How does a binder grip a surface that offers both greasy side chains and exposed backbone? The first call for close nonpolar packing, while the second needs hydrogen-bond partners to replace the water it loses. That is the problem posed by our site on a TNase-like domain-containing protein from Caudoviricetes sp., and our binder is a nanobody. Every structure and outcome here is computed, and none has been confirmed by experiment.

The target sequence is: MKLLLALLIFLPINSYSEEQIKILRIIDADTILVSAPFMPAPLKKQMPMRLSNVDTPNINRWANCGNEAILGEEAKKYVESLIKKSKKQQVKIVGYDKYGRWLGQIYLDGKSISDSLIEKKFARPYYGGKKQSWCNK

The nanobody starts as: QVQLQESGGGLVQAGGSLRLSCVASGRVGRILFSVWFRQAPGKERKFVAAIQGRGTKYAESVKGRFTISRDNAKNTVHLQMNSLKPEDTAVYYCHSLFAGMTRSYWGKGTQVTVSS

This is the structural model for those sequences.
């Protein structure tokens, strides 16, 4: 019993599992810190990734009003809950933005988190151009 | 299924040049990054050169002699190796991530042998 539990605690990380892009932390609902463990030095293994084709409310000092900050924090918590409930997480990198950050898509048990965010009114479809305010009068 | 295959290796005298290519088979998006590694007998696999976005990086031992480039239309990465030295002798591997993929892929390797 104790040996089997200790073995589970110390099981080696599978090298093929480390070749996949992993979610590390949610920065806000459309910006996720990801790991690409296959990146060799001197390339960085961790970088922020922006969800492609959605806009979510900003949080903290990046929000333009109090309502945006509240909605942004709620959207972030929703993404965190979806990830916690999921069994299978896939991160697909689709390109770079104009600032050189990764653009990507996240699927949780086959469902896009971008679709889930839009369904919950935590995100709007976004394909470039001027963003619609989250601060209605 | 994505497979990478290196080519362009062989035997060359010191001071010579080789151009390696790494070609993806199967339906893939554009190359987001590619890395060349090399492994000499009995040694660890070591970084040689990388191309990511619009940037490149090189191991200090190859700067000024090697140039990495990519052709997204052909899903091909190249490594131009000039002023080759016996210490460049190794199996060379490419390692690439393509748009729309959740992982990167390794090639099978190509032997480069530099004689004195």
């Amino acid at each position: 019993m104790k040996l089997l539990l200790a073995l589970l605690i110390f099981l080696p990380i599978n090298s093929y599992s480390e070749e996949q892009i992993k979610i590390l932390r949610i920065i806000d609902a459309d910006t996720i810190l990801v790991s690409a463990p296959f990146m060799p030095a001197p390339l960085k293994k961790q970088m922020p990734m922006r969800l492609s084709n959605v806009d979510t409310p900003n949080i903290n000092r990046w929000a333009n009003c109090g309502n945006e900050a509240i909605l942004g924090e709620e959207a972030k918590k929703y993404v965190e809950s979806l990830i916690k409930k999921s069994k299978k997480q896939q991160v697909k990198i689709v390109g770079y933005d104009k600032y050189g950050r990764w653009l990507g898509q996240i699927y949780l048990d086959g469902k896009s988190i971008s679709d889930s965010l839009i369904e919950k009114k935590f995100a709007r479809p976004y394909y470039g151009g001027k963003k619609q305010s989250w601060c209605n009068k | 299924q994505v497979q990478l295959q290196e080519s362009g290796g062989g035997l060359v005298q010191a001071g010579g040049s080789l151009r390696l290519s790494c070609v993806a088979s199967g339906r893939v998006g554009r190359i987001l990054f590619s890395v060349w590694f090399r492994q000499a007998p009995g040694k660890e696999r070591k970084f040689v050169a990388a191309i990511q976005g619009r940037g490149t990086k090189y191991a200090e031992s190859v700067k000024g002699r090697f140039t990495i480039s990519r052709d997204n239309a052909k899903n091909t990465v190249h490594l131009q190796m000039n002023s080759l030295k016996p210490e460049d002798t190794a199996v060379y591997y490419c390692h690439s991530l393509f748009a729309g993929m959740t992982r990167s892929y390794w090639g099978k390797g190509t032997q480069v042998t530099v004689s004195s």

Numbering runs sequentially along each chain, with no antibody scheme. Substituted residues always belong to the binder, and the residues they touch belong to the target. Each step starts from the parent sequence, the best design so far.

We begin with Phe33 to Pro in CDR1 and Leu97 to Ile in CDR3. Phe33 rests on Phe38 and Met39, and Leu97 on Ile93. The resulting complex is likely no different in tightness from the parent's, so the parent stays. Pro33 now meets Tyr96 and Trp102, and Ile97 meets Phe38 and Trp102, apparently trading one set of nonpolar contacts for another.

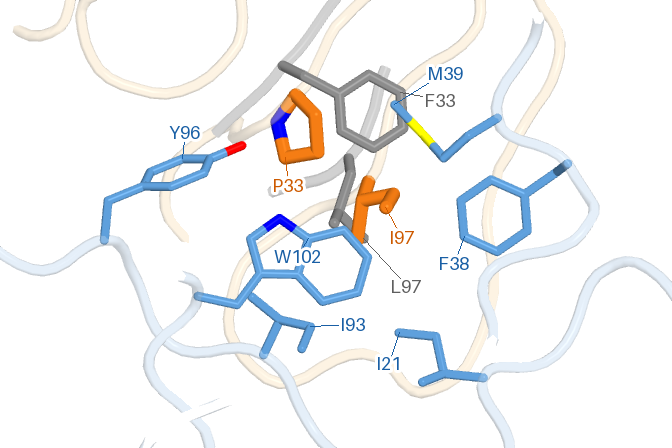
Phe33 to Pro and Leu97 to Ile near target Phe38, Met39, Ile93 and Trp102, with old side chains gray, new ones orange and target residues blue. These views use one predicted model apiece and draw its polar contacts as dashes; only those that persist from model to model count as bonds in the text.

Step two pairs Lys57 to Asp in CDR2 with Met101 to Trp in CDR3. Lys57 lies against Leu43, while Met101 only grazes Ile21 and the strand from Val91 to Ile93. What this does to predicted binding is weaken it. No reliable pose emerges, so we can only suspect that a carboxylate is a poor neighbor for leucine, or that the indole fits badly.

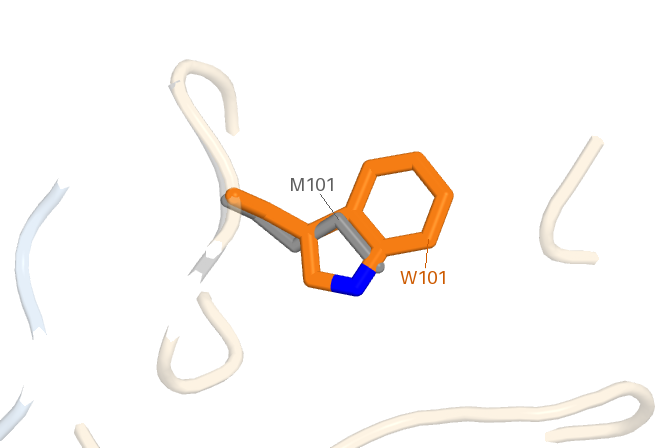
Met101 to Trp, with no target residue close enough to draw.

Next come Leu32 to Pro in CDR1 and Lys57 to Tyr. Leu32 touches Ile93 and Tyr96, and its backbone hydrogen-bonds to Tyr96; Lys57 sits on Leu43. With this variant, binding is expected to increase greatly, and it becomes the parent. Pro32 gives up the hydrogen bond but nestles against Ile93, Gly95 and Trp102, while Tyr57 keeps Leu43. Proline may steady the loop, and an aromatic ring may cover leucine better than lysine does, though we cannot divide the credit.

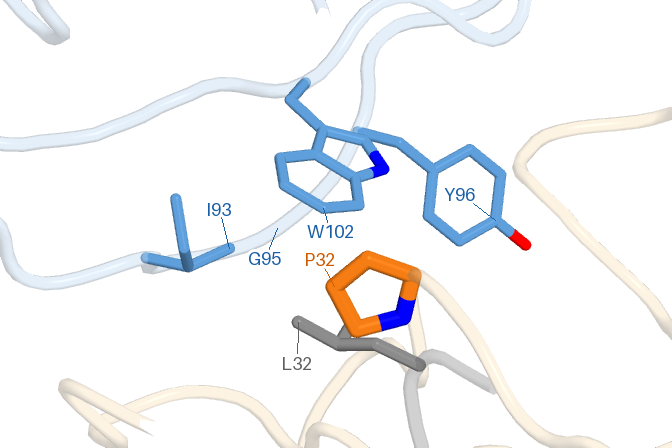
Leu32 to Pro beside target Ile93, Gly95, Tyr96 and Trp102.

Step four makes Phe33 to Tyr and, in CDR2, Gln52 to Met. Phe33 covers Phe38, Met39 and Pro40, and Gln52 touches Met39 and Met47. Predicted affinity falls, and the parent stays. Tyr33 hydrogen-bonds to the backbone of Phe38 and exchanges Pro40 for Trp102, while Met52 keeps the same partners. These contacts do not explain the loss.

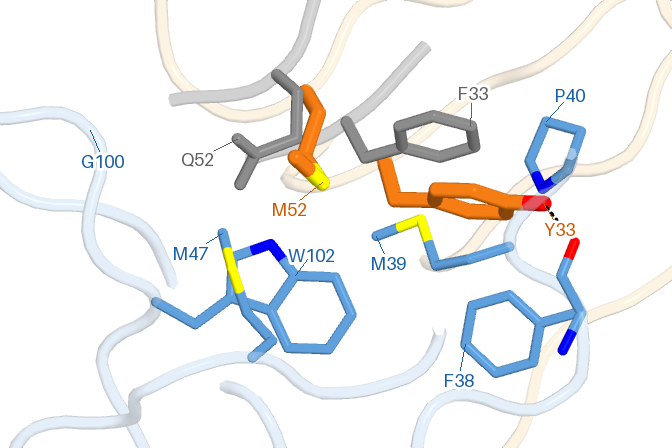
Phe33 to Tyr and Gln52 to Met near target Phe38, Met39, Pro40 and Met47.

Now take Arg54 to Phe in CDR2 and Ser104 to Ala in CDR3. Arg54 leans on Lys98 and hydrogen-bonds to its backbone, and Ser104 touches Phe38. The binder bearing both is predicted to outperform the parent, and replaces it. Phe54 spreads over Tyr96, Lys98, Tyr99 and Gly100. Ala104 keeps Phe38 and forms a backbone hydrogen bond with Glu19, which the binder's His95 now also bonds to. Broader packing, removal of a positive charge beside lysine and the new bonds could all contribute.

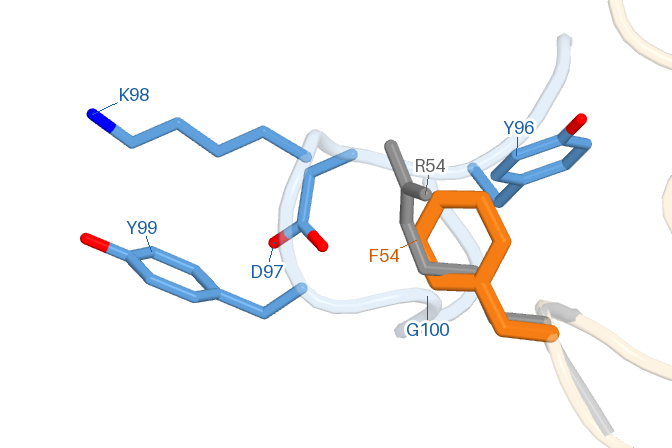
Arg54 to Phe beside the target segment from Tyr96 to Gly100.

Step six combines Gln52 to Met, Gly55 to Asn and Leu97 to Phe. Here Gln52 only brushes the target, its CDR2 neighbor Gly55 has no lasting contact, and Leu97 sits among Ile21, Ile93 and Trp102. This complex is likely far looser than the parent's, and we set it aside. There is no dependable structure to inspect; a rigid ring may crowd position 97, or the loop may need glycine's flexibility.

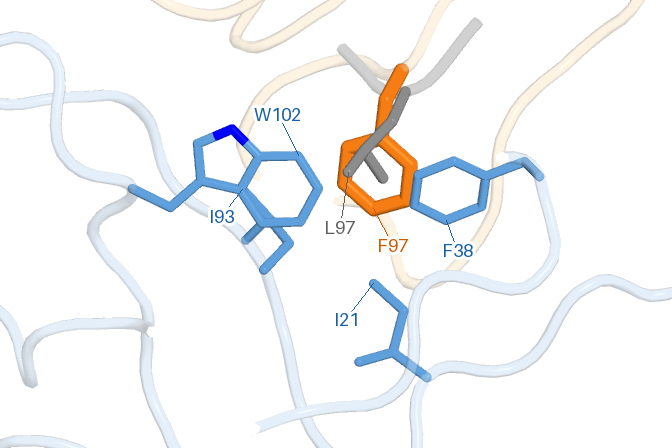
Leu97 to Phe among target Ile21, Phe38, Ile93 and Trp102.

Then we have Pro32 to Asn, Phe33 to Met and Phe54 to Leu. Pro32 touches Ile93, Gly95 and Trp102, Phe33 spans Phe38 to Pro40, and Phe54 lies along the Tyr96 loop. Together these sharply weaken predicted binding. Asn32 retains only Ile93, Met33 loses Pro40 and Leu54 retains only Tyr96, which the binder's Arg30 releases. Packing thins at all three positions, a plausible reason for the drop.

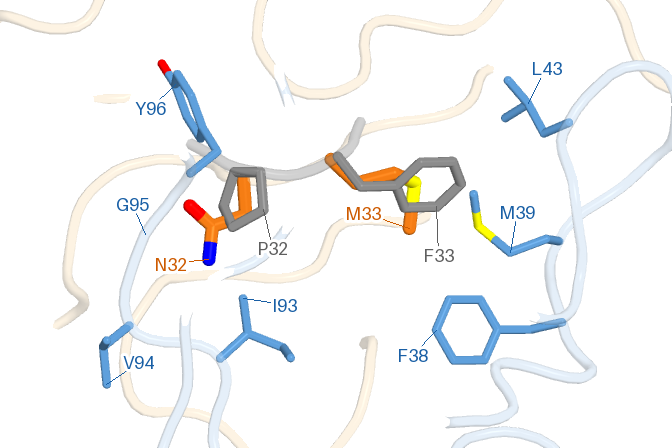
Phe33 to Met and Pro32 to Asn near target Phe38, Met39, Ile93 and Tyr96.

Step eight changes CDR3 with Leu97 to Tyr and Thr102 to Tyr. Leu97 contacts Ile21, Ile93 and Trp102, and Thr102 lies along Gln90, Val91 and Lys92. Binding is expected to decrease, so neither is kept. Tyr97 trades Trp102 for Phe38 and hydrogen-bonds to the backbone of Ile93, while Tyr102 trades Val91 for Tyr107. The binder's CDR1 loses contacts with Gly95 and Tyr96, suggesting that the added bulk disturbs the fit nearby.

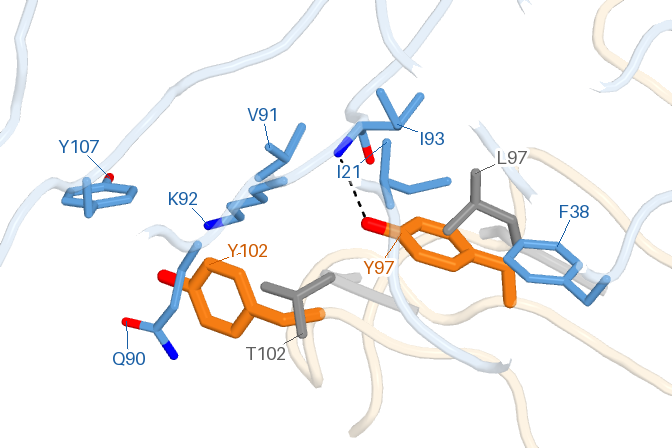
Thr102 to Tyr and Leu97 to Tyr near target Ile21, Phe38, Lys92, Ile93 and Tyr107.

Consider Gly53 to Arg in CDR2, together with Ala104 to Tyr. Gly53 just skims Gly100, and Ala104 touches Phe38 while bonding to Glu19. Predicted affinity falls steeply. Arg53 hardly reaches Asp97 and Lys98, whereas Tyr104 keeps the Glu19 bond and gathers Ile21 and the stretch from Ser35 to Phe38. But the whole pose shifts, and CDR1 lets go of Ile93. Accommodating the larger side chains seems to cost more than their contacts repay.

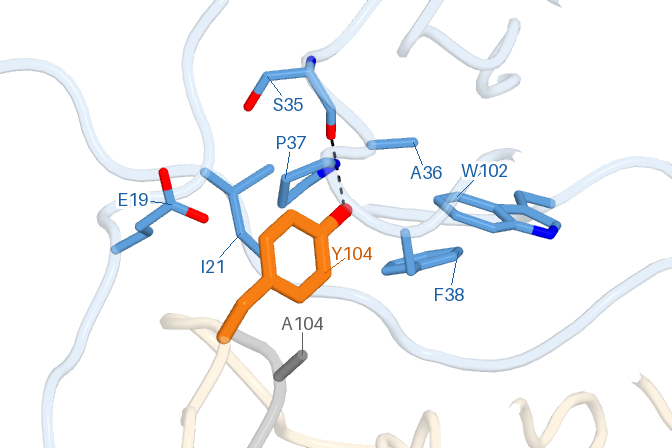
Ala104 to Tyr near target Glu19, Ile21 and Ser35 through Phe38.

Step ten brings His95 to Glu in CDR3, with Leu97 to Phe. His95 hydrogen-bonds to Glu19 and rests on Phe38, and Leu97 touches Ile21, Ile93 and Trp102. This binder is predicted to underperform the parent by a wide margin. Glu95 loses the bond and scarcely meets Phe38, while Phe97 swaps Trp102 for Phe38. Repulsion between the two glutamates is plausible, and a ring at 97 again accompanies lost CDR1 contacts.

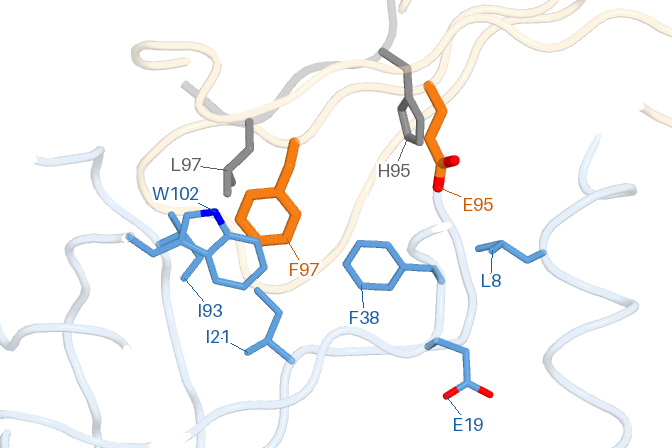
Leu97 to Phe and His95 to Glu near target Glu19, Ile21, Phe38 and Ile93.

We turn to Arg30 to Ser in CDR1 and Tyr57 to Lys. Arg30 lies on Tyr96 and hydrogen-bonds to its backbone, and Tyr57 covers Leu43. The complex is likely much looser, and the parent stands. Both new residues keep their packing partners, but Ser30 lacks the hydrogen bond, and the binder's Ala104 and Trp106 lose their bonds to Glu19. Read alongside step three, this hints that tyrosine suits Leu43 better than lysine does.

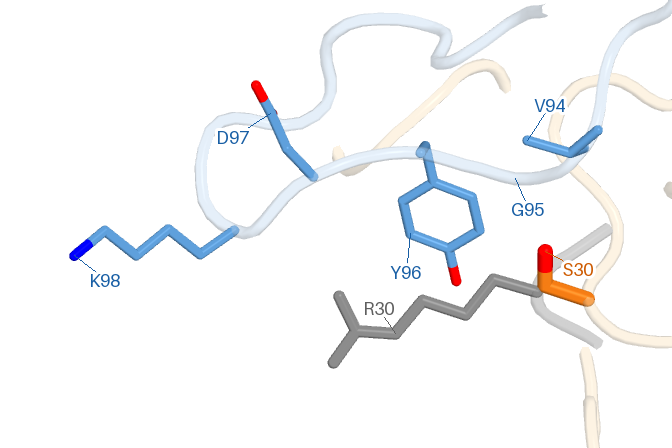
Arg30 to Ser beside target Val94 through Lys98.

Step twelve joins Arg30 to Ser with Gln52 to Met and Phe54 to Gly. Arg30 holds Tyr96, Gln52 makes only glancing contacts, and Phe54 covers Tyr96 and Lys98 through Gly100. The predicted effect is to weaken binding. Ser30 still touches Tyr96 and Met52 settles on Met39 and Met47, but Gly54 has no side chain to cover the loop. That lost surface, along with broken hydrogen bonds to Glu19, may account for the decline.

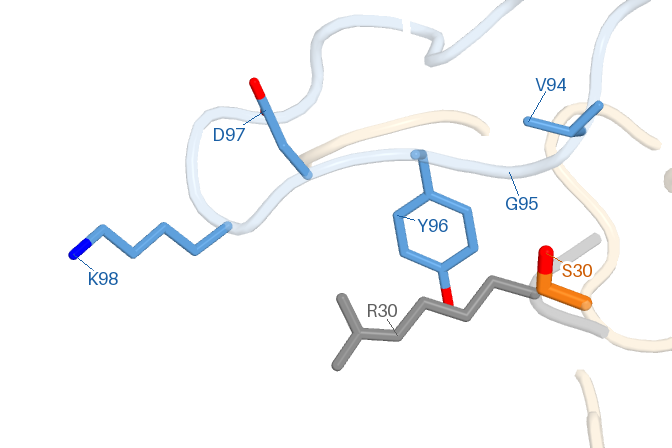
Arg30 to Ser near target Gly95, Tyr96 and Asp97.

What about Phe33 to Gly and Val35 to Ala, both in CDR1? Phe33 covers Phe38 through Pro40, and Val35 also touches Pro40. Binding is expected to decrease greatly, and no trustworthy pose is found. Trimming both side chains probably strips too much nonpolar surface from this loop, and glycine may also loosen CDR1.

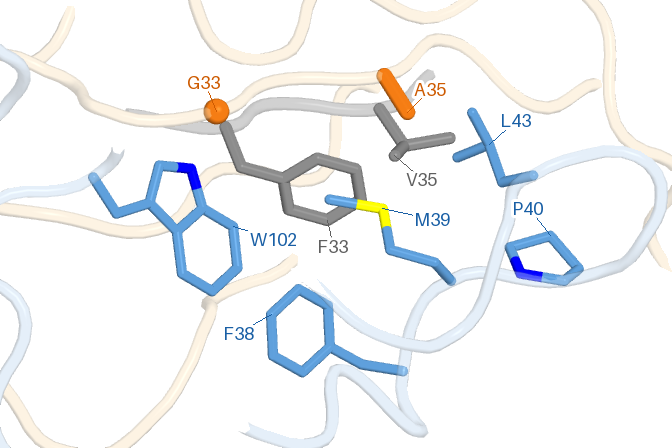
Phe33 to Gly and Val35 to Ala near target Phe38, Met39 and Pro40.

Step fourteen makes Arg103 to Ile and Ala104 to Gly in CDR3. Arg103 lies along Tyr16, Glu19 and Gln20, and Ala104 engages Glu19 and Phe38. Predicted affinity drops far below the parent's. The binder cannot be placed with confidence, but isoleucine is presumably a poor match for those polar neighbors, and glycine removes the methyl group facing Phe38.

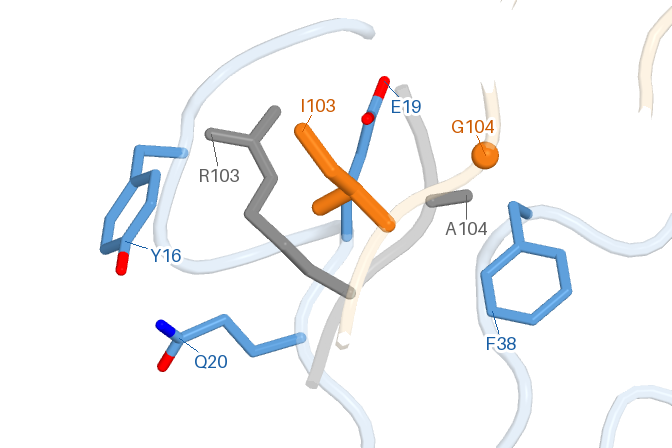
Arg103 to Ile and Ala104 to Gly near target Tyr16, Glu19, Gln20 and Phe38.

Next are Arg30 to Tyr, Leu97 to Glu and Ala104 to His. The old residues touch, respectively, Tyr96, the cluster around Ile93, and Glu19 with Phe38. This binder is predicted to fall well short of the parent, and its pose is uncertain. Burying a carboxylate among nonpolar side chains is a likely penalty, although the other substitutions may share the blame.

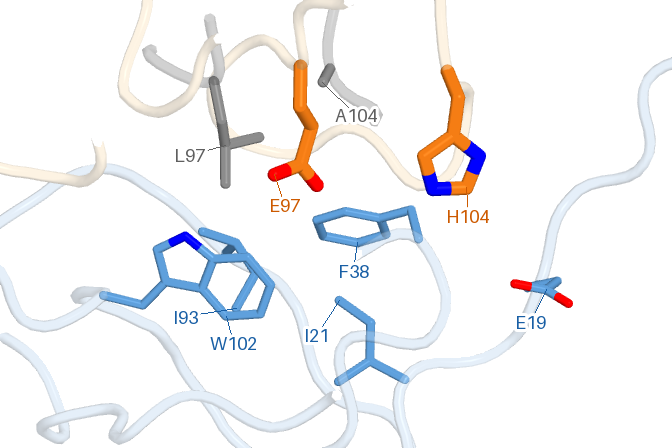
Leu97 to Glu and Ala104 to His near target Glu19, Ile21, Phe38 and Ile93.

Step sixteen pairs Arg30 to Ser with Phe33 to Tyr. Arg30 bonds to the Tyr96 backbone, and Phe33 spans Phe38 to Pro40. The complex is likely about as tight as the parent's, and the parent stays. Ser30 keeps touching Tyr96 without the bond, while Tyr33 exchanges Pro40 for Leu43 and Trp102. Unless their effects cancel, both are tolerated, which turns suspicion toward their companions in steps four, eleven and twelve.

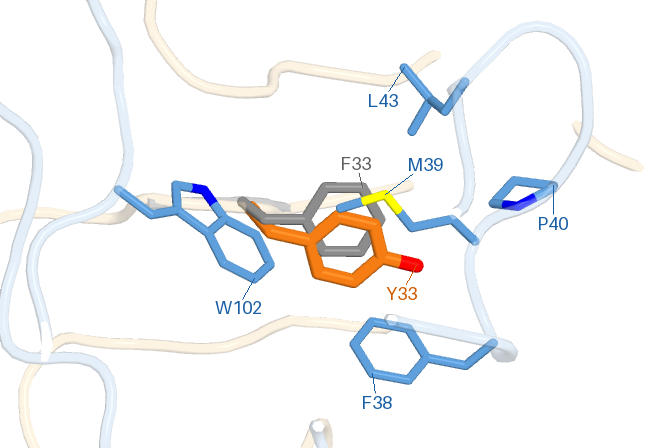
Phe33 to Tyr near target Phe38, Met39, Pro40, Leu43 and Trp102.

Within CDR1 we now make Arg30 to His and Ile31 to Asp. Arg30 holds Tyr96, which Ile31 only grazes. These substitutions markedly weaken predicted binding and leave no convincing pose. Since position 30 can accept serine, Asp31 is the stronger suspect, perhaps because its charge unsettles the loop, but it is never tested alone.

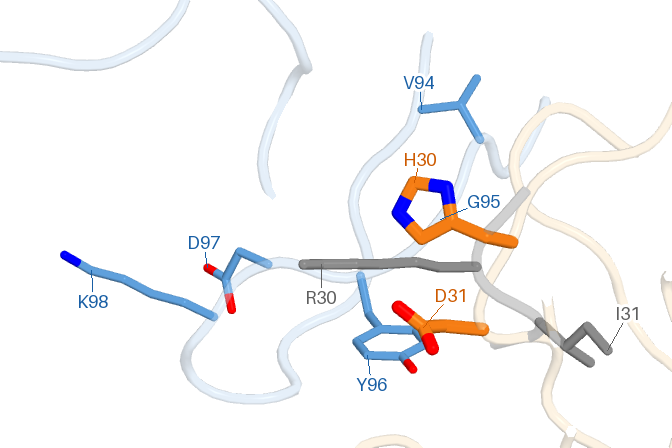
Arg30 to His and Ile31 to Asp, laid onto the parent's pose beside target Val94 through Lys98.

Step eighteen combines Pro32 to Phe, Phe33 to Val and Leu97 to Met. Pro32 touches Ile93, Gly95 and Trp102, Phe33 covers Phe38 through Pro40, and Leu97 meets Ile21, Ile93 and Trp102. Binding is expected to increase, and this becomes the parent. Phe32 keeps proline's partners, adds Tyr96 and restores the backbone hydrogen bond to it, although the binder's Arg30 and Phe54 release that residue. Val33 touches only Met39, while Met97 reaches Ile21, Phe38 and Ile93. The three may work together, with valine making room for the new ring and flexible methionine taking over Phe38.

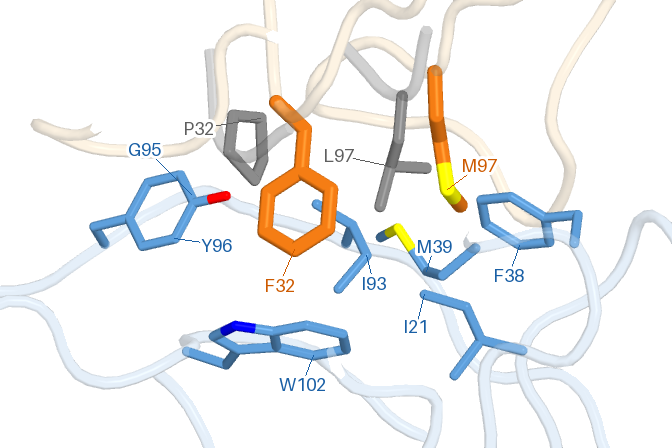
Pro32 to Phe and Leu97 to Met among target Ile21, Phe38, Ile93, Tyr96 and Trp102.

That design is the best overall, with a confidently modelled interface and predicted binding far stronger than at the start. It carries Leu32 to Phe, Phe33 to Val, Arg54 to Phe, Lys57 to Tyr, Leu97 to Met and Ser104 to Ala.

Its sequence is: QVQLQESGGGLVQAGGSLRLSCVASGRVGRIFVSVWFRQAPGKERKFVAAIQGFGTYYAESVKGRFTISRDNAKNTVHLQMNSLKPEDTAVYYCHSMFAGMTRAYWGKGTQVTVSS

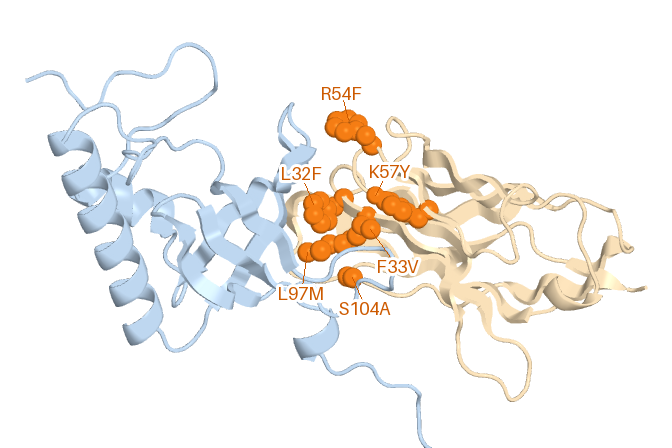
The final complex, with the target pale blue, the binder pale orange and side chains that differ from the start as orange spheres.

So what does this target want? Remembering that the substitutions always come in groups, the predictions favor nonpolar cover for its Ile21, Phe38, Ile93 and Trp102, supplied by proline or phenylalanine at binder position 32 and a non-aromatic, hydrophobic side chain at 97. Position 33 accepts several shapes. Aromatic rings are favored at 54, beside the target's Gly100, and at 57, over its Leu43, while the binder's Val35, Phe37 and Phe47 cover target Pro40.

On the polar side, the predictions favor keeping the CDR3 backbone paired with target Ile93, Ile21 and Glu19, with binder His95, Arg103 and Trp106 around that glutamate and a small alanine at 104. They discourage acidic residues at binder positions 31, 57, 95 and 97, rings at 97 or 104, methionine at 52, and cutting side chains back to glycine at 33, 54 or 104. An added contact appears to help only when the surrounding fit survives it.